# Tuning a minibinder against a STAS/SEC14 domain protein

The target is a STAS/SEC14 domain-containing protein from Blastopirellula.

Target sequence: MENEDFIEYMGDYISVVTTGSDSYARSMTLWKKIIAACQKYNCNNILGQSQTQGELSTMDSFKHIEVFQEAGVTWKHRVAWVASDPEKFEQLKFVETVLRNRSLVNGGLFRTVEEARNWLRGDVTAKAGASKATESN

Starting binder: GPSPRERRIERLFREAAAGLIRAFAEAARTKDKRGGERQGKRVFAPVMRELPPAPIDRLIALYLRLFGALP

Every structure and every shift in binding described here is a computer prediction, not a measurement.

## The contacts around target Arg102, Glu55 and Phe62

Binder Pro53, in helix 3, rests against the target's Arg102. What happens with glutamine in place of Pro53?

Result: The change is predicted to be harmful, so the starting design remains the incumbent, the best so far and the base for the next step. The variant has no reliable bound pose. Proline restricts the backbone, and a flexible glutamine may hold this end of the helix less firmly.

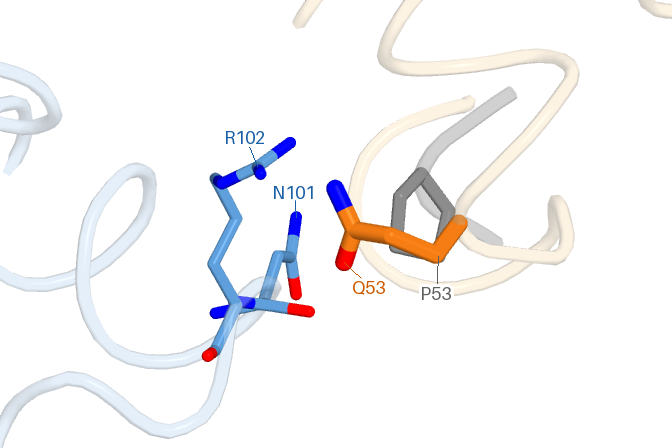
Glutamine in place of Pro53 near target Asn101 and Arg102, with the old side chain gray, the new one orange and target residues blue. Throughout, dashed lines are the polar contacts of just the one model drawn; only those that persist from model to model count as bonds in the text.

Binder Asp57, further along helix 3, forms a salt bridge with that same target arginine. How does glutamine in place of Asp57 fare?

Result: This step is predicted to be harmful, and the incumbent stays. The binder can no longer be placed with confidence. Glutamine can form hydrogen bonds but has no charge, which probably makes it a poorer partner for arginine.

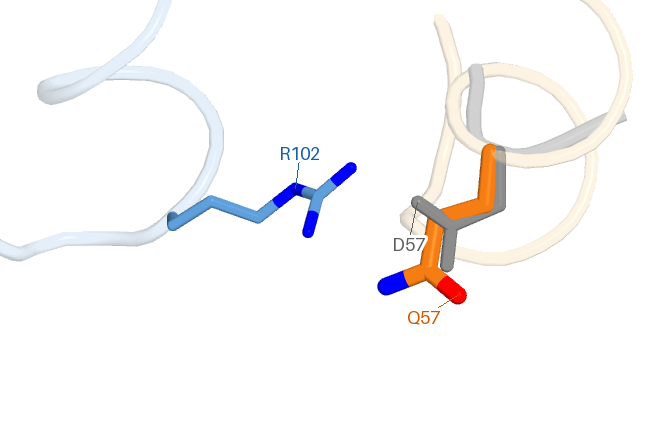
Glutamine in place of Asp57, overlaid on the earlier design's pose beside target Arg102.

On helix 2, binder Arg34 makes a salt bridge with target Glu55. What does asparagine in place of Arg34 do?

Result: Asparagine is predicted to be harmful and is dropped. No dependable pose emerges. The change removes a positive charge, but the contacts do not establish that as the cause.

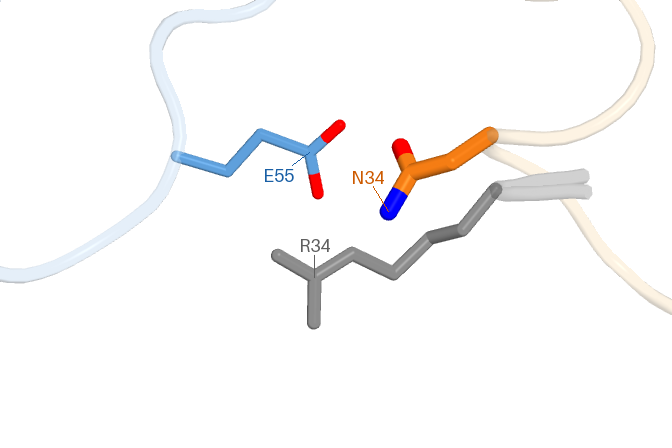
Asparagine in place of Arg34, overlaid on the earlier design's pose beside target Glu55.

Binder Ile60, in helix 3, lies against the ring of target Phe62. What about aspartate in place of Ile60?

Result: The incumbent holds, as this change is predicted to be harmful. The variant's docking is uncertain. A short, charged side chain likely suits an aromatic surface poorly, since it must shed water and offers little nonpolar contact in return.

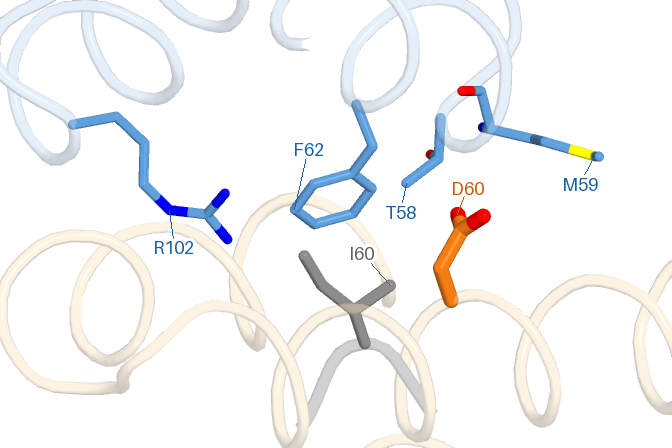
Aspartate in place of Ile60, with target Thr58, Met59, Phe62 and Arg102.

Binder Arg38, in helix 2, only grazes target Glu55. What comes of valine in place of Arg38?

Result: Valine is predicted to be harmful and is not kept. There is no trustworthy pose to inspect, and so faint a contact explains little. Arginine may attract the acidic target residue even without sitting close to it.

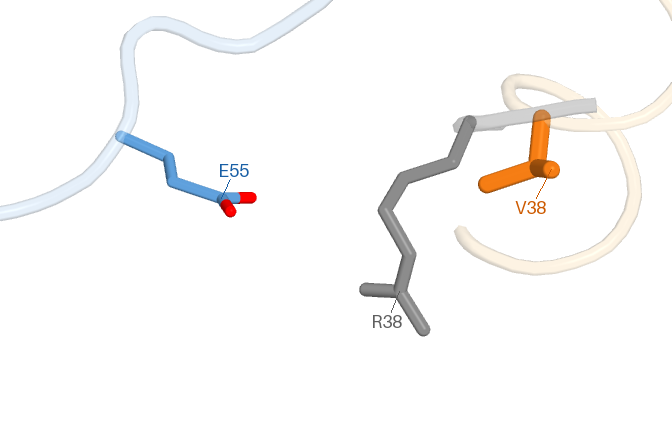
Valine in place of Arg38, with target Glu55.

Binder Pro53 still leans on target Arg102. How does the design respond to tyrosine in place of Pro53?

Result: The change is predicted to be harmful, so proline stays. An aromatic ring can stack on arginine, but no convincing bound arrangement appears here. With both glutamine and tyrosine falling short, proline's compact shape or rigidity seems to matter.

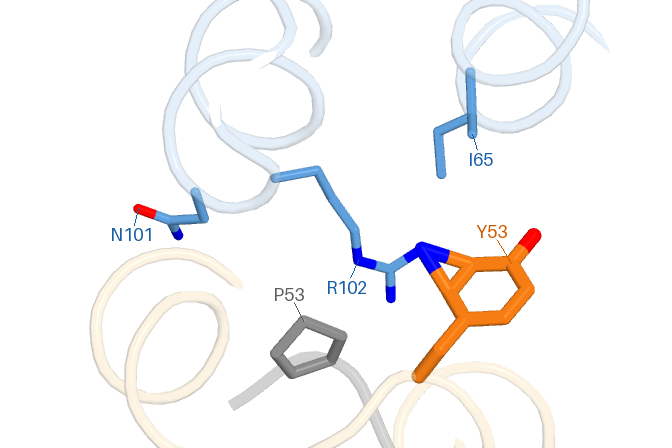
Tyrosine in place of Pro53, with target Ile65, Asn101 and Arg102.

Back on helix 2, binder Arg34 pairs with target Glu55. What follows from proline in place of Arg34?

Result: Proline is predicted to be harmless, finishing about level, and the incumbent is retained. The new residue has no lasting contact with the target, and binder Glu37 loses its backbone hydrogen bond to target Thr58. The Arg34 salt bridge thus looks dispensable, and the contacts do not explain why asparagine does worse than proline.

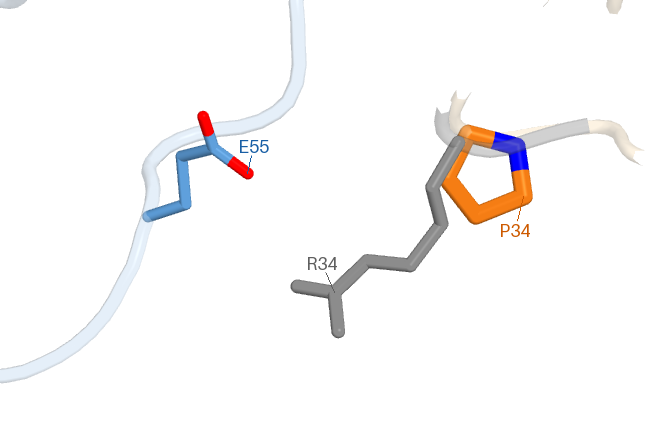
Proline in place of Arg34, with target Glu55.

## The nonpolar patch and neighboring target Thr58

Binder Ile60 has target Phe62 as its packing partner. What is the effect of tyrosine in place of Ile60?

Result: This change is predicted to be very helpful, and the variant becomes the incumbent. Tyr60 covers target Met59 as well as Phe62. Binder Glu37 now touches target Ser57 and trades its backbone hydrogen bond for bonds to the side chain and backbone of target Thr58, while binder Met48 stops packing against target Asn101. The broad ring probably fills out a nonpolar patch, which would also account for aspartate's poor showing.

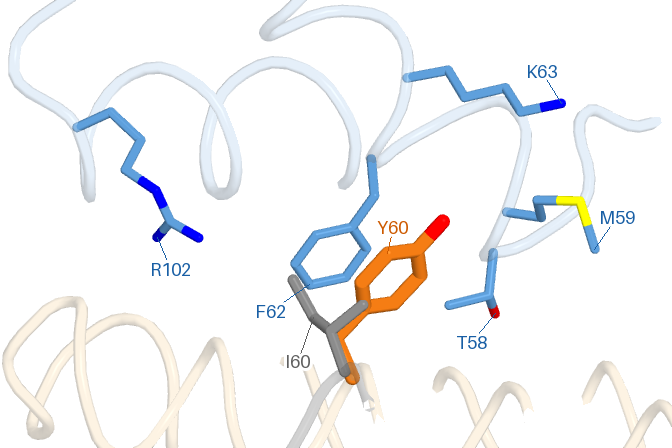
Tyrosine in place of Ile60, with target Thr58, Met59, Phe62, Lys63 and Arg102.

Binder Met48, in helix 2, nestles among target Phe94, Thr97 and Val98, and its backbone hydrogen bonds to target Asn101. How does leucine in place of Met48 compare?

Result: Leucine is predicted to be strongly harmful, leaving the Tyr60 design as incumbent. The binder's position becomes uncertain. Both residues are hydrophobic, so shape is the likely issue: methionine's longer, unbranched chain may reach where forked leucine cannot.

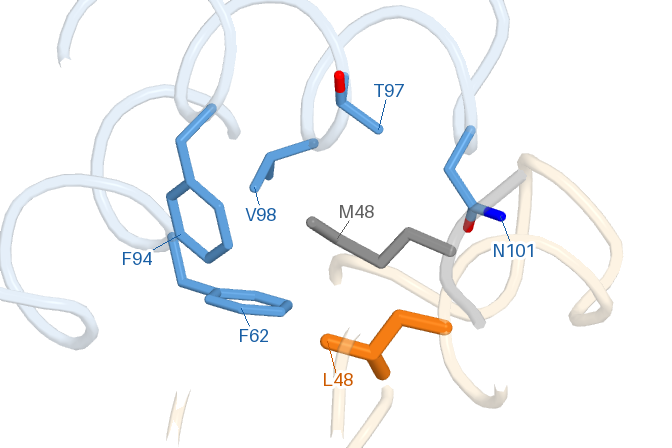
Leucine in place of Met48, overlaid on the earlier design's pose with target Phe62, Phe94, Thr97, Val98 and Asn101.

Binder Glu37, in helix 2, touches target Ser57 and Thr58 and hydrogen bonds to the threonine's side chain and backbone. What happens with aspartate in place of Glu37?

Result: Aspartate is predicted to be very helpful and joins Tyr60 in the incumbent. It keeps those contacts and adds a hydrogen bond from its own backbone to target Thr58, while binder Lys41 gains a salt bridge with target Glu55. Thr58 begins a target helix, where exposed backbone amides welcome a carboxylate. The shorter side chain may supply one while letting the binder sit closer.

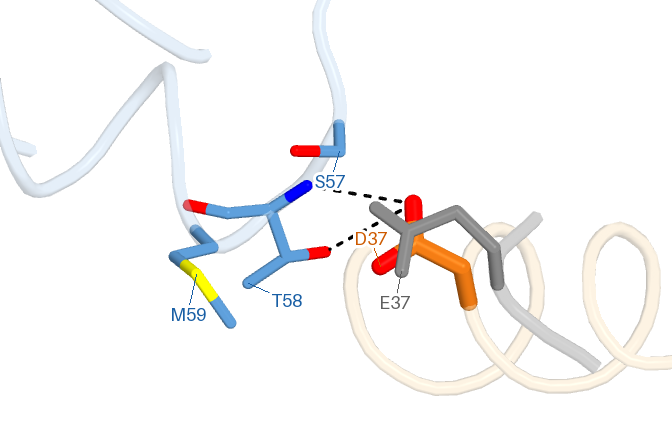
Aspartate in place of Glu37, with target Ser57, Thr58 and Met59.

Binder Arg49, in helix 2, makes only glancing contact with target Thr97. What does leucine in place of Arg49 bring?

Result: The step is predicted to be strongly harmful and is discarded. It yields no well-defined complex, and the light original contact does not account for so large an effect.

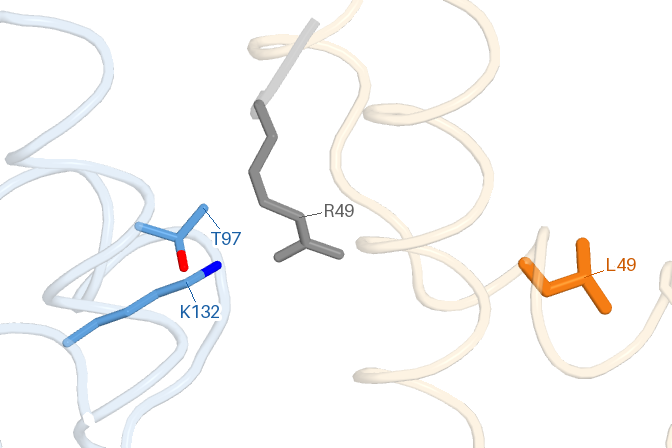
Leucine in place of Arg49, overlaid on the earlier design's pose with target Thr97 and Lys132.

Binder Phe44, in helix 2, sits against target Thr58, Phe62 and Phe94. How does tyrosine in place of Phe44 turn out?

Result: Phenylalanine stays, because tyrosine is predicted to be strongly harmful. The ring keeps the same neighbors, but binder Asp37 loses its backbone hydrogen bond to target Thr58, and binder Lys41 loses its salt bridge with target Glu55. The added hydroxyl may be hard to accommodate in this largely nonpolar spot, nudging helix 2 out of position.

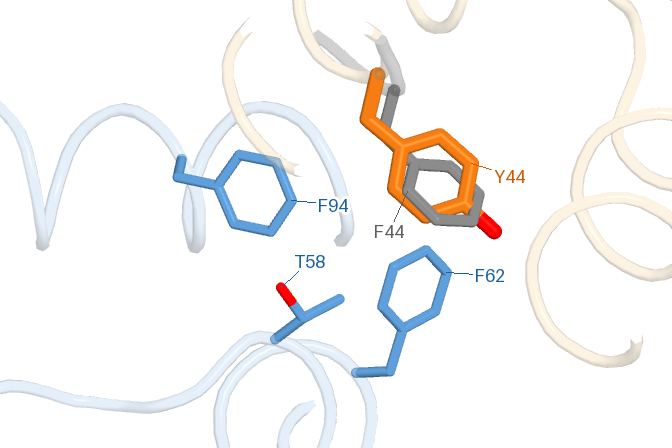
Tyrosine in place of Phe44, with target Thr58, Phe62 and Phe94.

Binder Asp37 lies against target Ser57 and Thr58, with hydrogen bonds to the latter. What about tyrosine in place of Asp37?

Result: This change is predicted to be strongly harmful, and the incumbent keeps aspartate. The variant cannot be docked reliably. A bulky, neutral ring probably cannot reproduce the close hydrogen bonding of an acid, in line with the preference for aspartate over the longer glutamate.

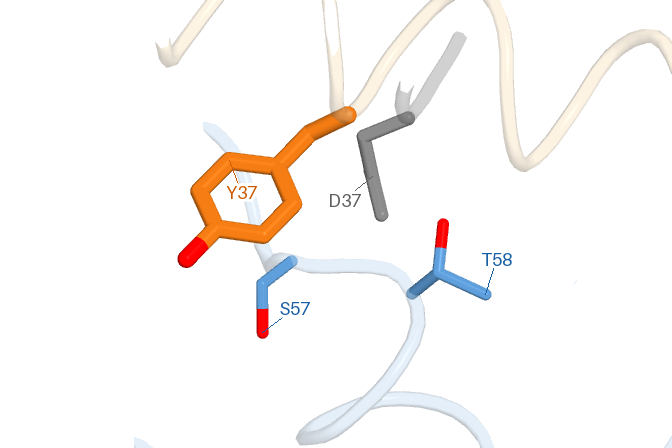
Tyrosine in place of Asp37, with target Ser57 and Thr58.

## Helix 3, helix 2 and the loop between them

Binder Asp57 holds its salt bridge from helix 3 to target Arg102. What comes of tryptophan in place of Asp57?

Result: Tryptophan is predicted to be strongly harmful and is set aside. It spreads over target Phe62, Ile65 and Arg102, but the salt bridge is gone, as is the backbone hydrogen bond from binder Asp37 to target Thr58. Together with glutamine, this suggests that negative charge matters more here than added packing.

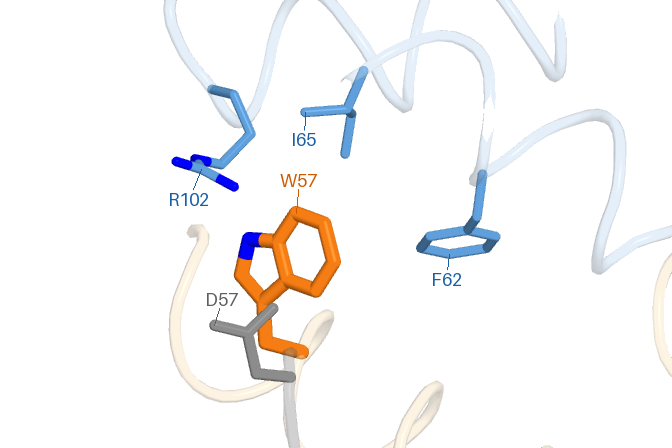
Tryptophan in place of Asp57, with target Phe62, Ile65 and Arg102.

Binder Ala45, in helix 2, meets the ring of target Phe94. How does valine in place of Ala45 do?

Result: Valine is predicted to be harmless but offers no clear gain, so the incumbent is unchanged. It touches the same target ring. The site appears to accept either small nonpolar side chain.

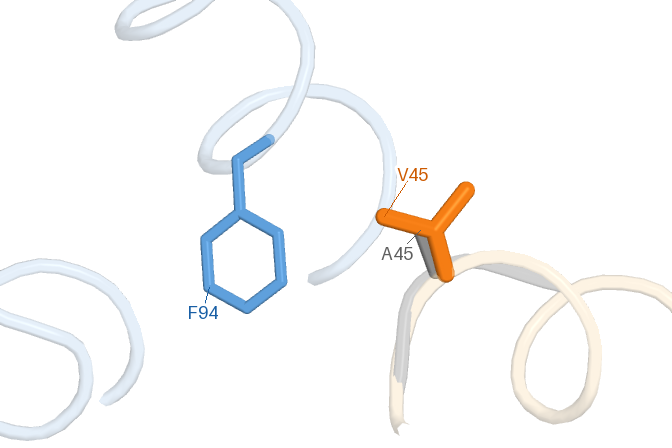
Valine in place of Ala45, with target Phe94.

Binder Gly40 sits within helix 2 and has no consistent contact with the target. What does alanine in place of Gly40 do?

Result: The change is predicted to be helpful and enters the incumbent alongside Asp37 and Tyr60. Ala40 only brushes target Thr58, but binder Met48 gains contact with target Phe62, and binder Tyr63 gains a hydrogen bond to the backbone of target Met59. Alanine favors helices more than glycine does, so it may work by steadying helix 2.

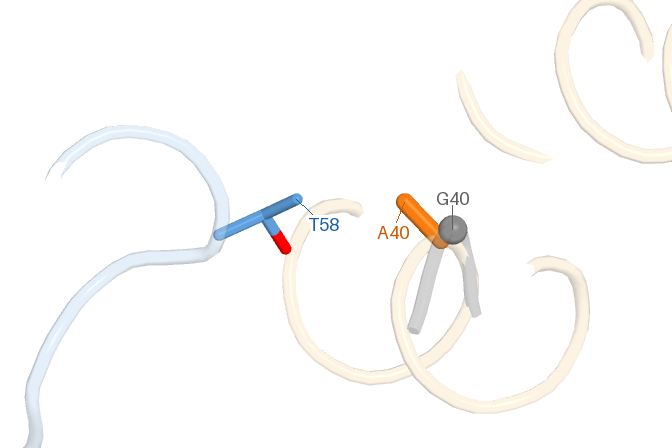
Alanine in place of Gly40, with target Thr58.

Binder Pro52, in the loop between helices 2 and 3, just skims target Asn101. What is the effect of serine in place of Pro52?

Result: Serine is predicted to be harmless, roughly matching the incumbent without replacing it. Its contact with target Asn101 is just as faint. Binder Arg49 now lies near the like-charged target Lys93, with no evident net cost. This position seems tolerant, perhaps because it contributes so little surface.

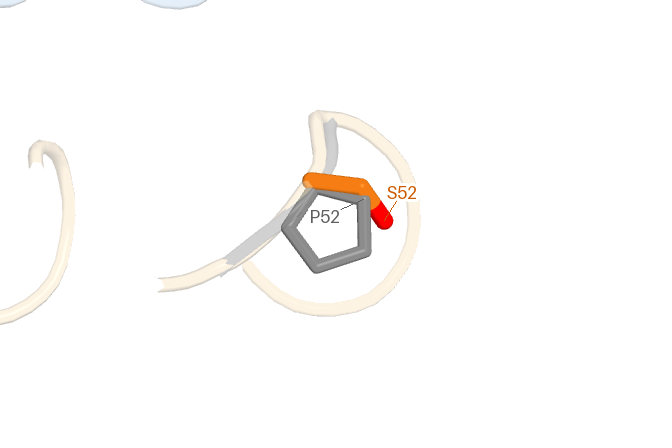
Serine in place of Pro52, with no target residue near enough to be drawn.

## The whole interface

The best design overall carries aspartate in place of Glu37, alanine in place of Gly40 and tyrosine in place of Ile60. Together these changes are predicted to be very helpful relative to the start, and the interface is modelled with confidence.

Final binder: GPSPRERRIERLFREAAAGLIRAFAEAARTKDKRGGDRQAKRVFAPVMRELPPAPIDRLYALYLRLFGALP

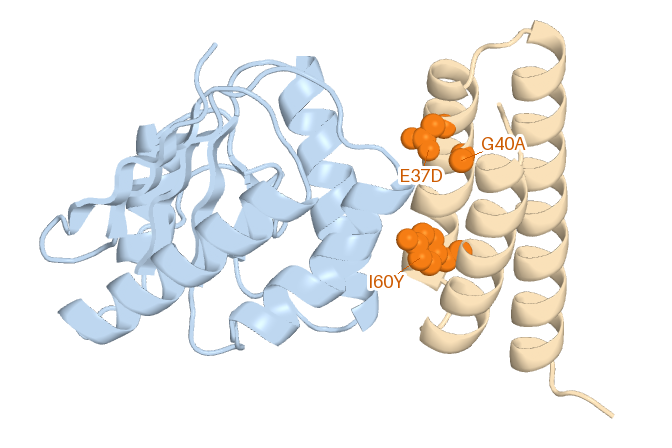
The final complex, with the target pale blue, the binder pale orange and the side chains that differ from the start as orange spheres.

The predictions favor a closely fitted nonpolar center over target Met59, Phe62, Phe94 and Val98. On the binder, that means a plain aromatic ring at Phe44, a flexible hydrophobic chain at Met48 and a broad ring at Tyr60. Binder Ile56, Tyr63 and Leu64 extend this surface, along with alanine or valine at position 45.

Around that center, they favor short acids: binder Asp37 to hydrogen bond with target Thr58, and binder Asp57 to pair with target Arg102. In the final model, binder Arg38 supplies the salt bridge to target Glu55, while binder Lys41 bonds to the backbone of target Leu56. The backbones of binder Met48 and Leu51 engage target Asn101. Binder Ala40 and Pro53 are also preferred, possibly for keeping the helices in shape.

The predictions argue against an acid at binder position 60, large neutral side chains at 37 or 57, and even the modest swaps of tyrosine at 44 or leucine at 48. They also discourage trading binder Arg38 or Arg49 for nonpolar residues, however light their contacts may look.